Researcher: The nanobody covers a patch of helices, loops and neighboring strands on a surface antigen domain-containing protein from Ramlibacter.

The target sequence is: MQPLAWTLLAGLGVACPLAWSQGVRSAQDTPLAMFDDEDIRLMQGAIQQALDSGQRVEWRNDKTRSRGTATPSPAATENCRNLAVENRHKSKVGNMKYQFCKVDGTWKAVS

The starting nanobody is: EVQLVESGGGLVQAGGSLRLSCVASGITLETKLLAWYRQPPGNERDWVATIFLVSKYYADSVKGRFTVSRDNAKNTLYLQMNSLEPEDTATYYCWDKINRIWGQGTLVTVSS

Backbone model:
């Protein structure tokens, strides 16, 4: 992982000087940051389907070696569902947790 | 036509605070992967913060001092900047990763 340039500013002999080039430098090291437009669309579709059905949904994009799951579970409030989202991009894994509640027929993330 | 317009930059003394705004038109920000970047004078654009749904991520250099947020009713992305340091001097840009749209930027100058 090489967008760790920010750790250089601690002045403690950081070993990542090679990332300095003209342009935009990414410092995020998460699957979400590496997802292309199709990955994002697939993930968002899986989230919607999981919330609607109450069942676990998987998605995969072999072009980018990306995949993920959306796993709903009951929340304390009846119009809400908890959602565990696992994302993978190549060897990197990221996990997010949400609570969604249905507001006027639409699922909205509340936490 | 999709546009992102930043505002709220200015001149502030070290230790001060500013809130940047990024107002969107032509798209709805609620479900977008949005980020703040900054470009210090003579340097590359560096990532500052990202928001997706309620998930928020920060560069180590701003963690604890900056807060990203979104007001869905106003279709506006915010960056609250506290305890500003001269090293925070930069042009700040909002970014929509999915549509690959940058704003025009807003300049923040932090004097010692």
């Amino acid at each position: 992982m090489q967008p760790l340039a920010w750790t250089l500013l601690a002045g403690l002999g950081v070993a990542c000087p090679l990332a300095w080039s003209q342009g935009v430098r990414s410092a995020q090291d998460t699957p979400l940051a590496m997802f292309d437009d199709e990955d994002i669309r697939l993930m968002q579709g899986a989230i919607q389907q999981a919330l609607d059905s109450g069942q676990r949904v998987e998605w995969r994009n072999d072009k980018t070696r990306s995949r993920g799951t959306a796993t709903p579970s009951p929340a304390a409030t009846e119009n809400c569902r908890n959602l565990a989202v696992e994302n993978r991009h190549k060897s990197k894994v990221g996990n997010m947790k949400y609570q969604f509640c249905k507001v006027d027929g639409t699922w909205k993330a509340v936490s | 036509e999709v546009q992102l317009v930043e505002s709220g930059g200015g001149l502030v003394q070290a230790g001060g605070s500013l809130r940047l705004s990024c107002v969107a038109s032509g798209i709805t920000l609620e479900t977008k992967l949005l980020a703040w970047y900054r470009q210090p004078p003579g340097n590359e654009r560096d990532w500052v913060a990202t928001i997706f749904l309620v998930s928020k991520y920060y560069a180590d250099s701003v963690k604890g001092r900056f807060t990203v947020s979104r007001d869905n009713a106003k279709n506006t992305l915010y960056l609250q900047m506290n305890s500003l340091e001269p090293e925070d001097t930069a042009t700040y840009y909002c970014w929509d990763k999915i549509n690959r749209i940058w704003g025009q930027g807003t300049l923040v100058t932090v004097s010692s």

How should I read the comparisons?

Modeller: All structures and outcomes here are computed, and none is measured. Each round is compared with the parent, the best design up to that point. Residues are numbered sequentially along each chain, without an antibody numbering scheme.

Researcher: What happens with Tyr57Phe + Ile98Thr, in CDR2 and CDR3?

Modeller: The pair is computed to be favorable and becomes the parent. Binder Tyr57 only grazes target Met96, while Phe57 also brushes target Gln28 and Leu32. Binder Thr98 rests against target Ile40 as the isoleucine does, and binder Leu33 now reaches Ile40 too. Neither mutation can be credited separately.

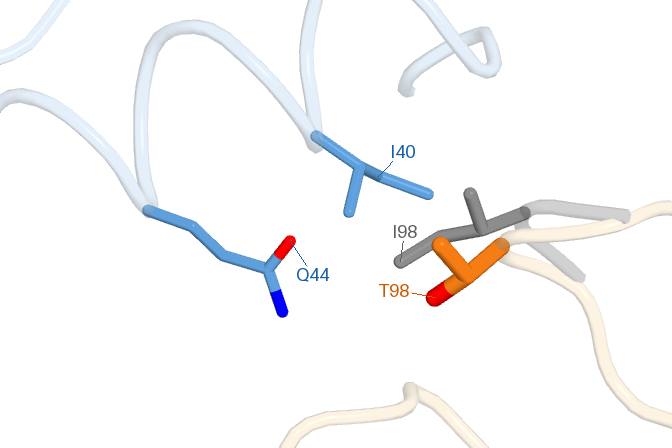
Ile98Thr near target Ile40 and Gln44, with the old binder laid onto the new pose, the old side chain gray, the new one orange and target residues blue. Dashes in these pictures mark polar contacts in a single prediction; the description keeps to bonds found in a majority of the models.

Researcher: And Phe52Leu, in CDR2?

Modeller: It is computed to be strongly unfavorable. The binder's ring lies against target Leu32, Met43, Gln44 and Met96, whereas leucine keeps only Leu32 and Met96. It is still hydrophobic, but probably too small to span the gap between the target's helix and strand.

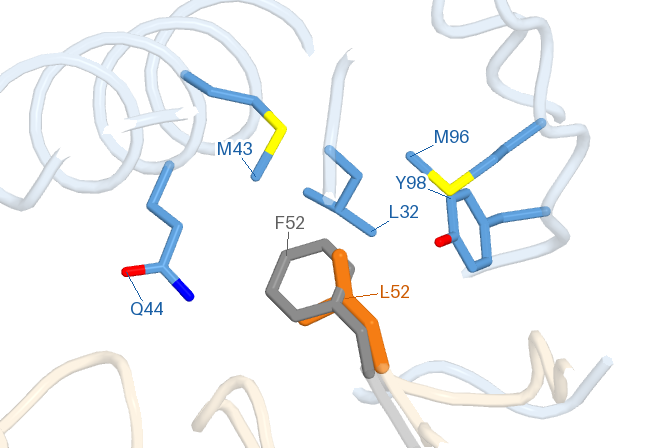
Phe52Leu with target Leu32, Met43, Gln44, Met96 and Tyr98.

Researcher: What about Phe52Ser?

Modeller: That too is computed to be very unfavorable. The variant has no reliable predicted placement, so its contacts cannot be read. A small polar side chain presumably leaves the ring's largely greasy site unfilled.

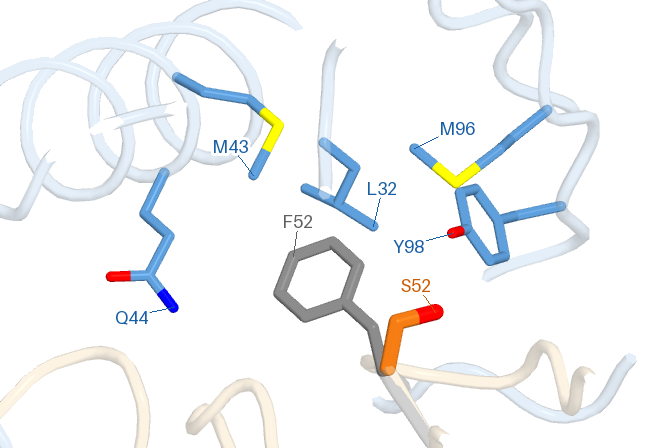
Phe52Ser laid onto the parent's pose, with target Leu32, Met43, Gln44, Met96 and Tyr98.

Researcher: How does Leu53Tyr fare, next door?

Modeller: Tyrosine is computed to be favorable and is carried forward. Binder Leu53 touches only target Tyr98, but the broader ring also covers target Phe100 and Ala109, which plausibly explains the gain. Elsewhere, binder Thr98 gains a hydrogen bond to target Gln44 and a backbone hydrogen bond with target Arg41, while binder Phe52 leaves target Leu32.

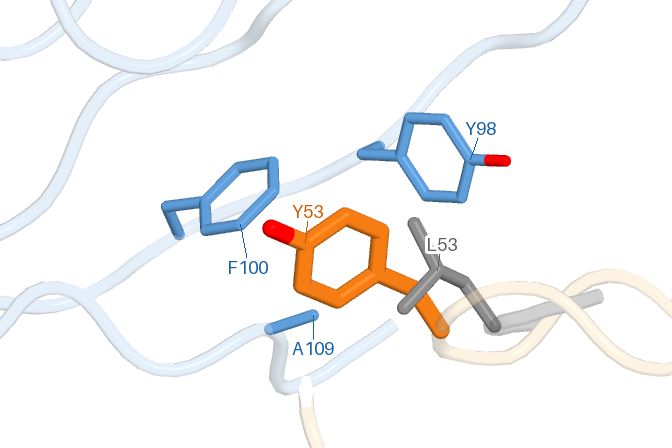
Leu53Tyr with target Tyr98, Phe100 and Ala109.

Researcher: What does Glu30Asp + Val54Glu do, in CDR1 and CDR2?

Modeller: Together they are computed to be unfavorable. Binder Asp30 preserves the salt bridge to target Lys108. Binder Glu54 stays against target Ser111 but loses valine's contact with target Tyr98, and the binder's bond with target Arg41 disappears. A charge may suit that aromatic neighbor poorly, though either mutation could be responsible.

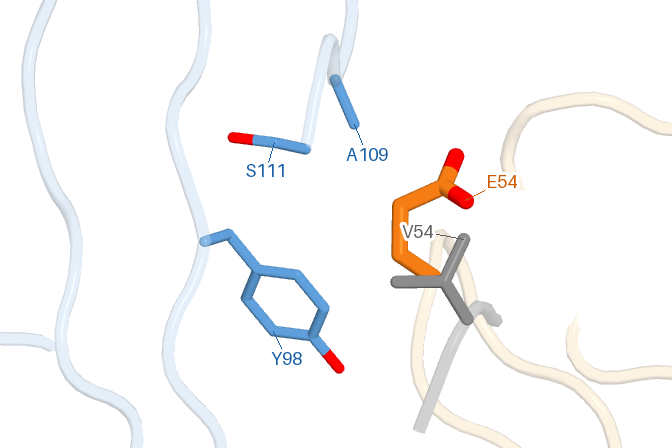
Val54Glu with target Tyr98, Ala109 and Ser111.

Researcher: And Thr31His, in CDR1?

Modeller: This mutation is computed to be unfavorable. Both residues make a backbone hydrogen bond with target Gln44, so the local contact doesn't explain it. The binder does shift, and its Thr98 loses the bond with target Arg41, perhaps in accommodating the bulkier histidine.

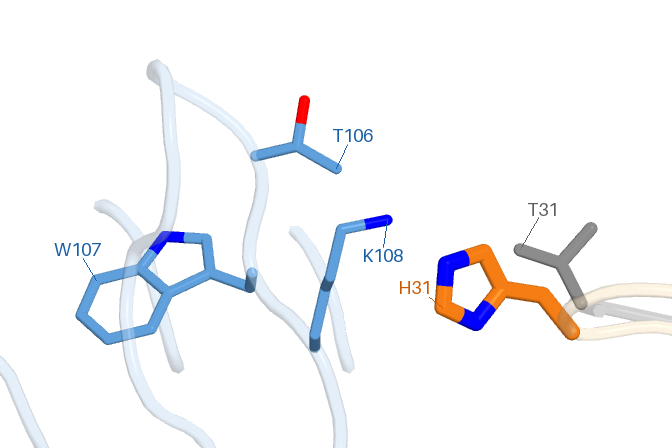
Thr31His near target Thr106, Trp107 and Lys108, with the old binder laid onto the new pose.

Researcher: What about Glu30Asp alone?

Modeller: By itself it is computed to be unfavorable. Here binder Asp30 has no consistent partner in place of glutamate's salt bridge to target Lys108. The pose moves, separating binder Phe57 from target Leu32 and breaking the bond with target Arg41. Since aspartate keeps the bridge in the earlier pair, its shorter reach seems to make that bridge less dependable without ruling it out.

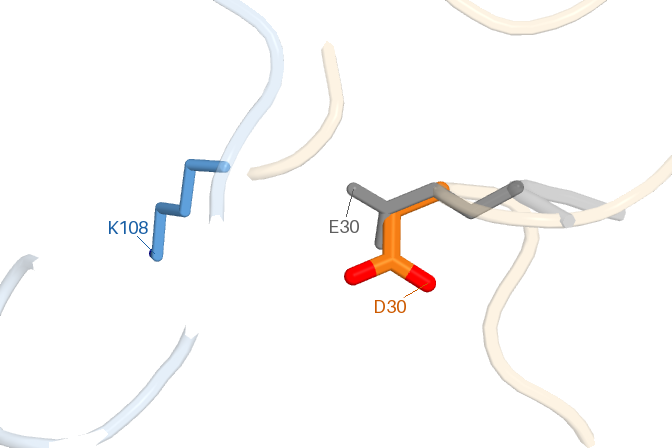
Glu30Asp with target Lys108.

Researcher: And Glu30Asp + Phe57Val?

Modeller: The combination is computed to be strongly unfavorable. Binder Asp30 again misses target Lys108, and Val57 gives up the ring's packing against target Gln28 and Leu32. The binder shifts, and its Thr98 loses its hydrogen bonds. The penalty exceeds that of Glu30Asp alone, suggesting that valine is too short here.

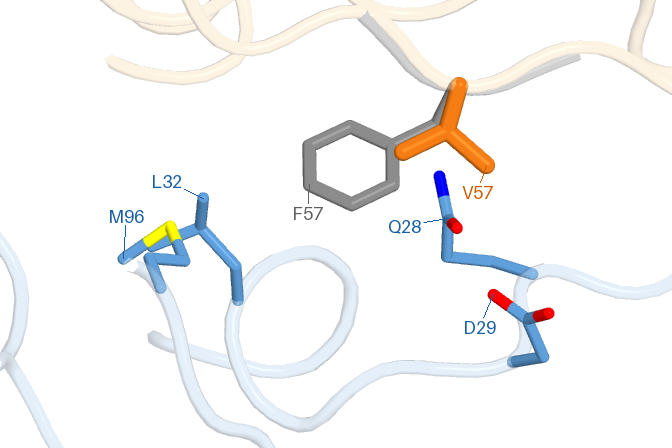
Phe57Val with target Gln28, Asp29, Leu32 and Met96.

Researcher: What is the result of Ser55Ile, in CDR2?

Modeller: A large change, computed to be unfavorable. Binder Ser55 nestles against target Tyr98 and hydrogen-bonds to it, while the variant yields no trustworthy pose. Isoleucine lacks the hydroxyl and adds branched bulk, and either could be the problem.

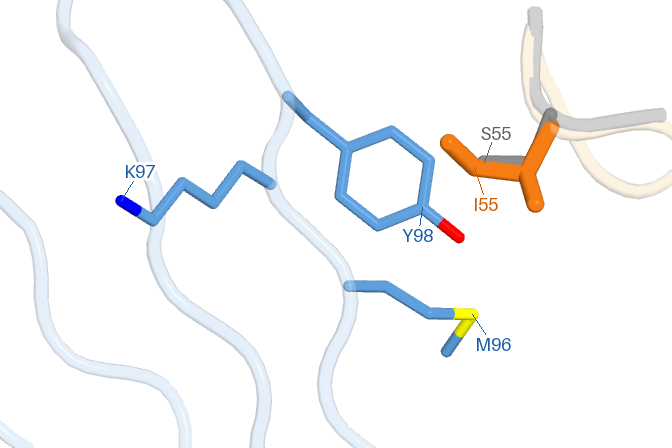
Ser55Ile with target Met96, Lys97 and Tyr98.

Researcher: How about Phe52Ile + Lys97Tyr, in CDR2 and CDR3?

Modeller: This pair is computed to be very unfavorable. In the parent, binder Phe52 presses against target Met43, Gln44, Ile47 and Met96; in the shifted variant, isoleucine only skims target Leu32, Met43 and Tyr98. Binder Tyr97 trades lysine's hydrogen bonds to the backbone of target Leu32, Ala33 and Phe35 for contact with target Ile40. Losing the ring at 52 would fit earlier rounds, but the effects aren't separated.

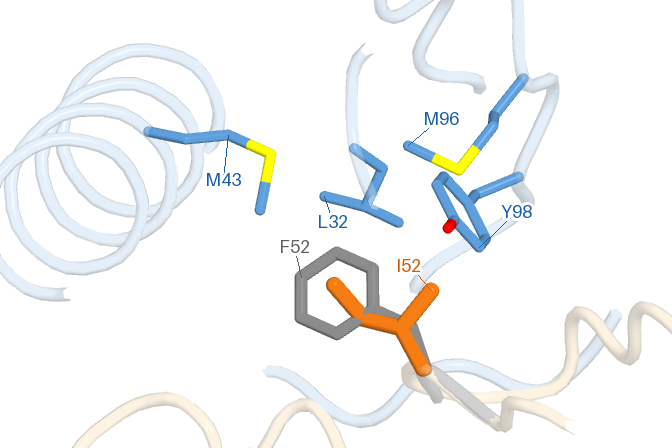
Phe52Ile near target Leu32, Met43, Met96 and Tyr98, with the old binder laid onto the new pose.

Researcher: What does Tyr53Ile give?

Modeller: The outcome is computed to be unfavorable. Isoleucine still meets target Tyr98 and Phe100 but falls short of Ala109, and binder Thr98 loses its bonds with target Arg41 and Gln44. A branched aliphatic group seems to cover this face less well.

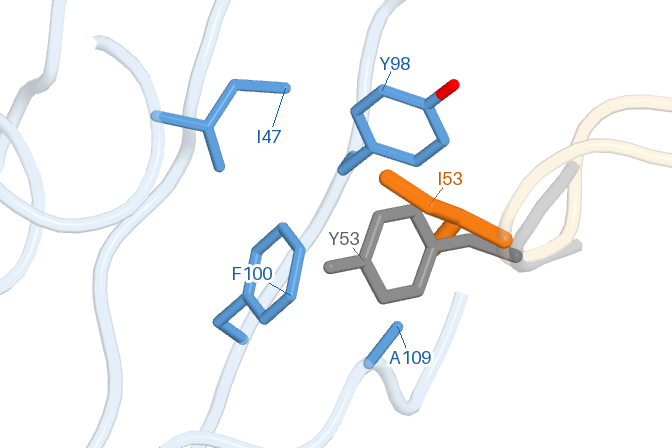
Tyr53Ile with target Ile47, Tyr98, Phe100 and Ala109.

Researcher: And Tyr53Phe?

Modeller: Removing the hydroxyl is computed to be unfavorable. The ring keeps target Tyr98, Phe100 and Ala109, although binder Thr98 loses its bond with target Arg41. Aromaticity alone is apparently not enough, and the contacts don't reveal what the hydroxyl contributes.

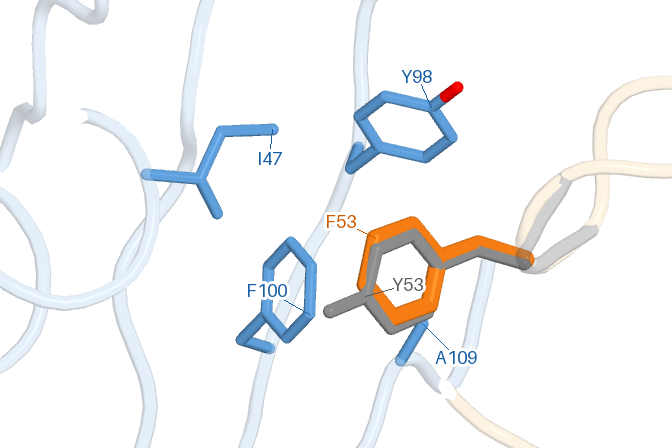
Tyr53Phe with target Ile47, Tyr98, Phe100 and Ala109.

Researcher: What comes of Glu30Tyr + Thr98Tyr?

Modeller: The two tyrosines are computed to be unfavorable. Binder Tyr30 exchanges the salt bridge to target Lys108 for a hydrogen bond to the backbone of target Ala109. Binder Tyr98 bonds to target Arg41 but gives up threonine's contacts with target Ile40 and Gln44, and binder Leu33 also leaves Ile40. The new bonds apparently don't repay those losses.

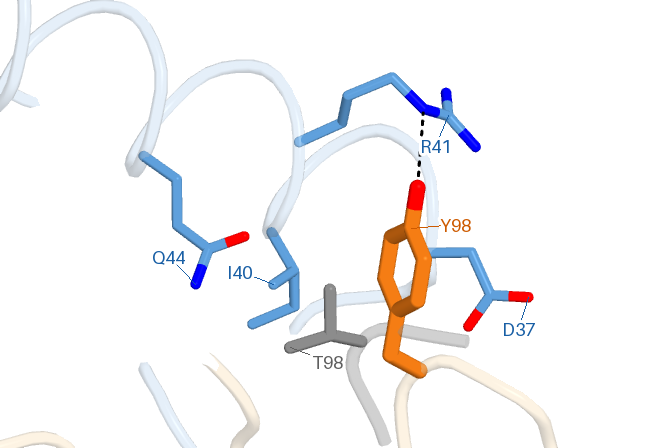
Thr98Tyr with target Asp37, Ile40, Arg41 and Gln44.

Researcher: And Phe52Val + Ser55Tyr?

Modeller: They are computed to be strongly unfavorable, with no dependable pose. The binder loses both the ring that meets target Met43 and Met96 and the serine that bonds to target Tyr98. Other mutations at each position are costly alone, so both may contribute.

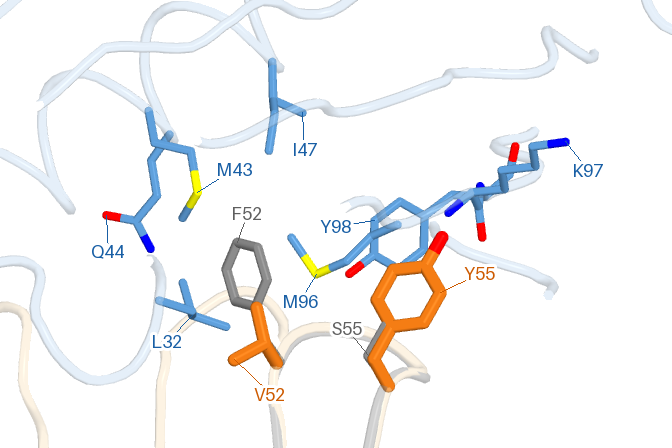
Phe52Val + Ser55Tyr laid onto the parent's pose, with target Leu32, Met43, Gln44, Ile47, Met96, Lys97 and Tyr98.

Researcher: What about Thr50Leu + Phe52Leu, both in CDR2?

Modeller: That pairing is computed to be unfavorable. Binder Thr50 hardly reaches target Gln28, whereas Leu50 settles against target Leu32 as the pose moves. Binder Leu52 meets target Leu32, Met43 and Met96 and makes a backbone hydrogen bond with target Tyr98, but lacks the ring's contacts with Gln44 and Ile47. Leu50 may soften the penalty seen with Phe52Leu alone, though the parents differ.

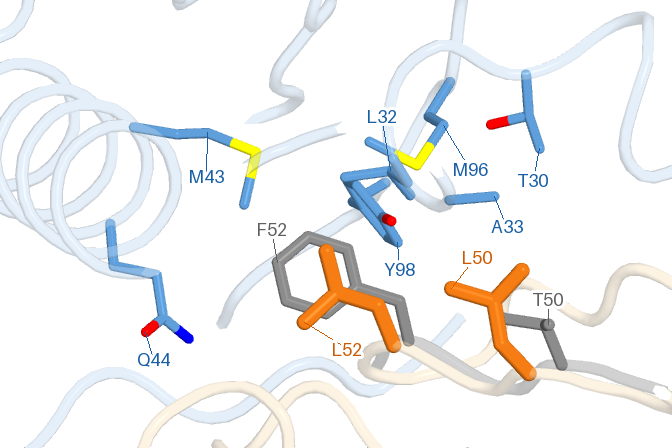
Thr50Leu + Phe52Leu with target Thr30, Leu32, Ala33, Met43, Gln44, Met96 and Tyr98.

Researcher: How does Leu33Val do, in CDR1?

Modeller: It is computed to be favorable, and this variant becomes the parent. Valine keeps leucine's partners, target Leu32 and Ile40, but the binder repositions. Its Thr50 and Phe52 now meet target Leu32, and its framework Trp47 meets target Ala33. Some packing is lost, including binder Thr98 against Ile40 and Phe57 against target Gln28. The smaller side chain may let its neighbors settle closer around Leu32.

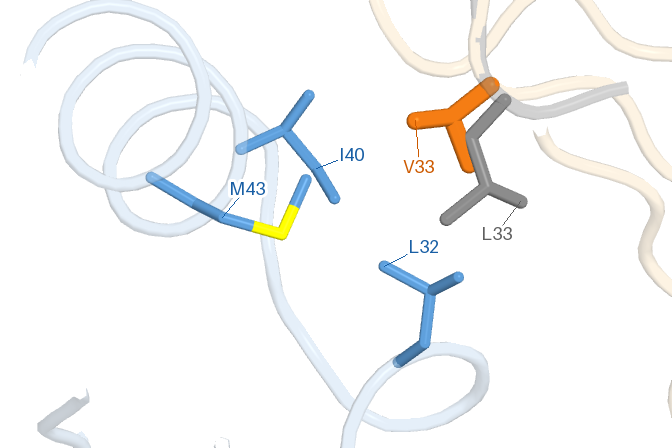
Leu33Val with target Leu32, Ile40 and Met43.

Researcher: And Lys97Pro, in CDR3?

Modeller: Proline is computed to be favorable and is kept. It replaces lysine's hydrogen bonds to the target backbone with packing against target Ile40, and binder Trp47 gains target Thr30. Binder Thr98 loses its bond to target Gln44, and binder Arg100 its salt bridge to target Asp37. Nonpolar contact and a stiffer loop may outweigh these exposed polar interactions, which compete with water.

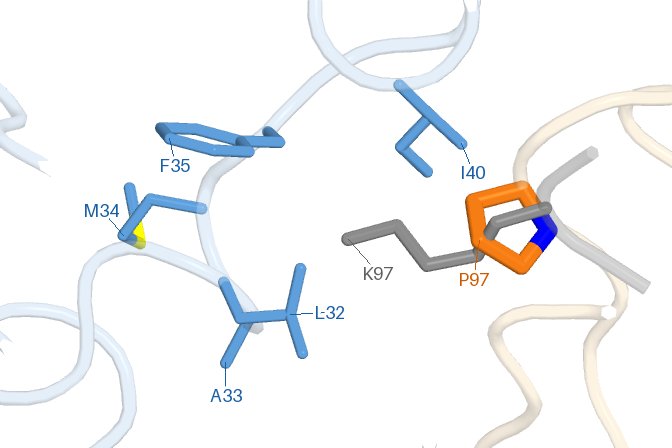
Lys97Pro with target Leu32, Ala33, Met34, Phe35 and Ile40.

Researcher: What happens with Tyr53Met?

Modeller: Methionine is computed to be unfavorable. It retains target Tyr98 and Phe100 but not Ala109, the pose shifts, and binder Phe52 loses a backbone hydrogen bond with target Tyr98. A flexible chain probably seats CDR2 less well than tyrosine does.

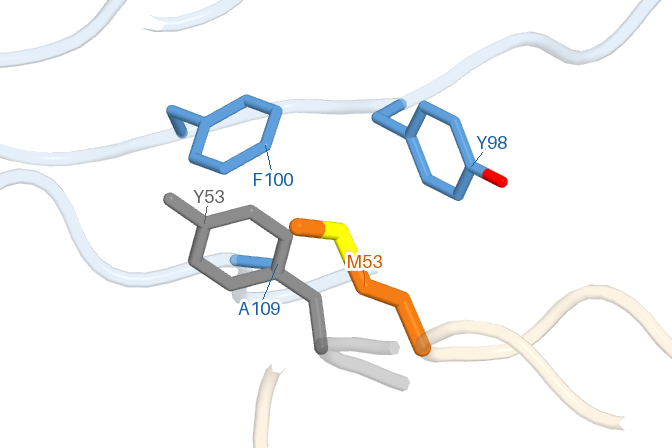
Tyr53Met with target Tyr98, Phe100 and Ala109.

Researcher: Which design is best overall?

Modeller: The one carrying Leu33Val + Leu53Tyr + Tyr57Phe + Lys97Pro + Ile98Thr. It is computed to be far more favorable than the start, with a confidently predicted interface.

Its sequence is: EVQLVESGGGLVQAGGSLRLSCVASGITLETKVLAWYRQPPGNERDWVATIFYVSKFYADSVKGRFTVSRDNAKNTLYLQMNSLEPEDTATYYCWDPTNRIWGQGTLVTVSS

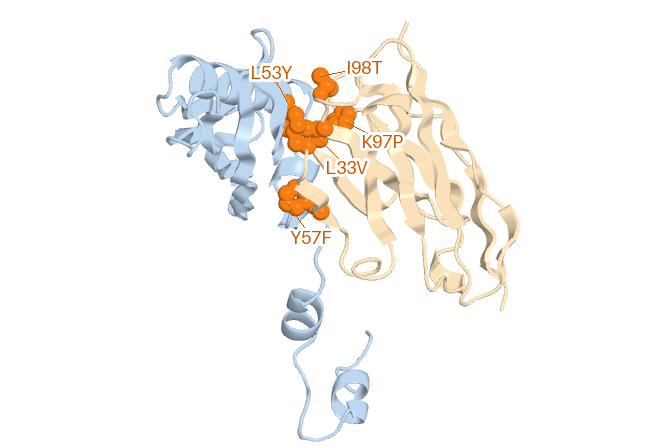
The whole final complex, with the target pale blue, the binder pale orange and side chains that differ from the start as orange spheres.

Researcher: So what does this target want from a binder?

Modeller: The predictions favor an interface centered on CDR2. Binder position 52 needs a large hydrophobic ring, phenylalanine, among target Leu32, Met43, Ile47 and Met96. Position 53 does best with tyrosine across target Tyr98, Phe100 and Ala109, and 55 with a small serine that hydrogen-bonds to Tyr98. Binder Phe57 adds cover over target Leu32 and Met96, while compact nonpolar residues, binder Val33 and Pro97, suit target Ile40. Framework Trp47 extends the contact toward target Ala33.

The predictions disfavor smaller residues at binder 52, valine at 57, bulk at 55, histidine at 31, and aliphatic residues or phenylalanine at 53. They also prefer glutamate to aspartate at 30, although its salt bridge is not among the final contacts. Overall, they favor close-fitting nonpolar and aromatic packing, even at the cost of some polar bonds.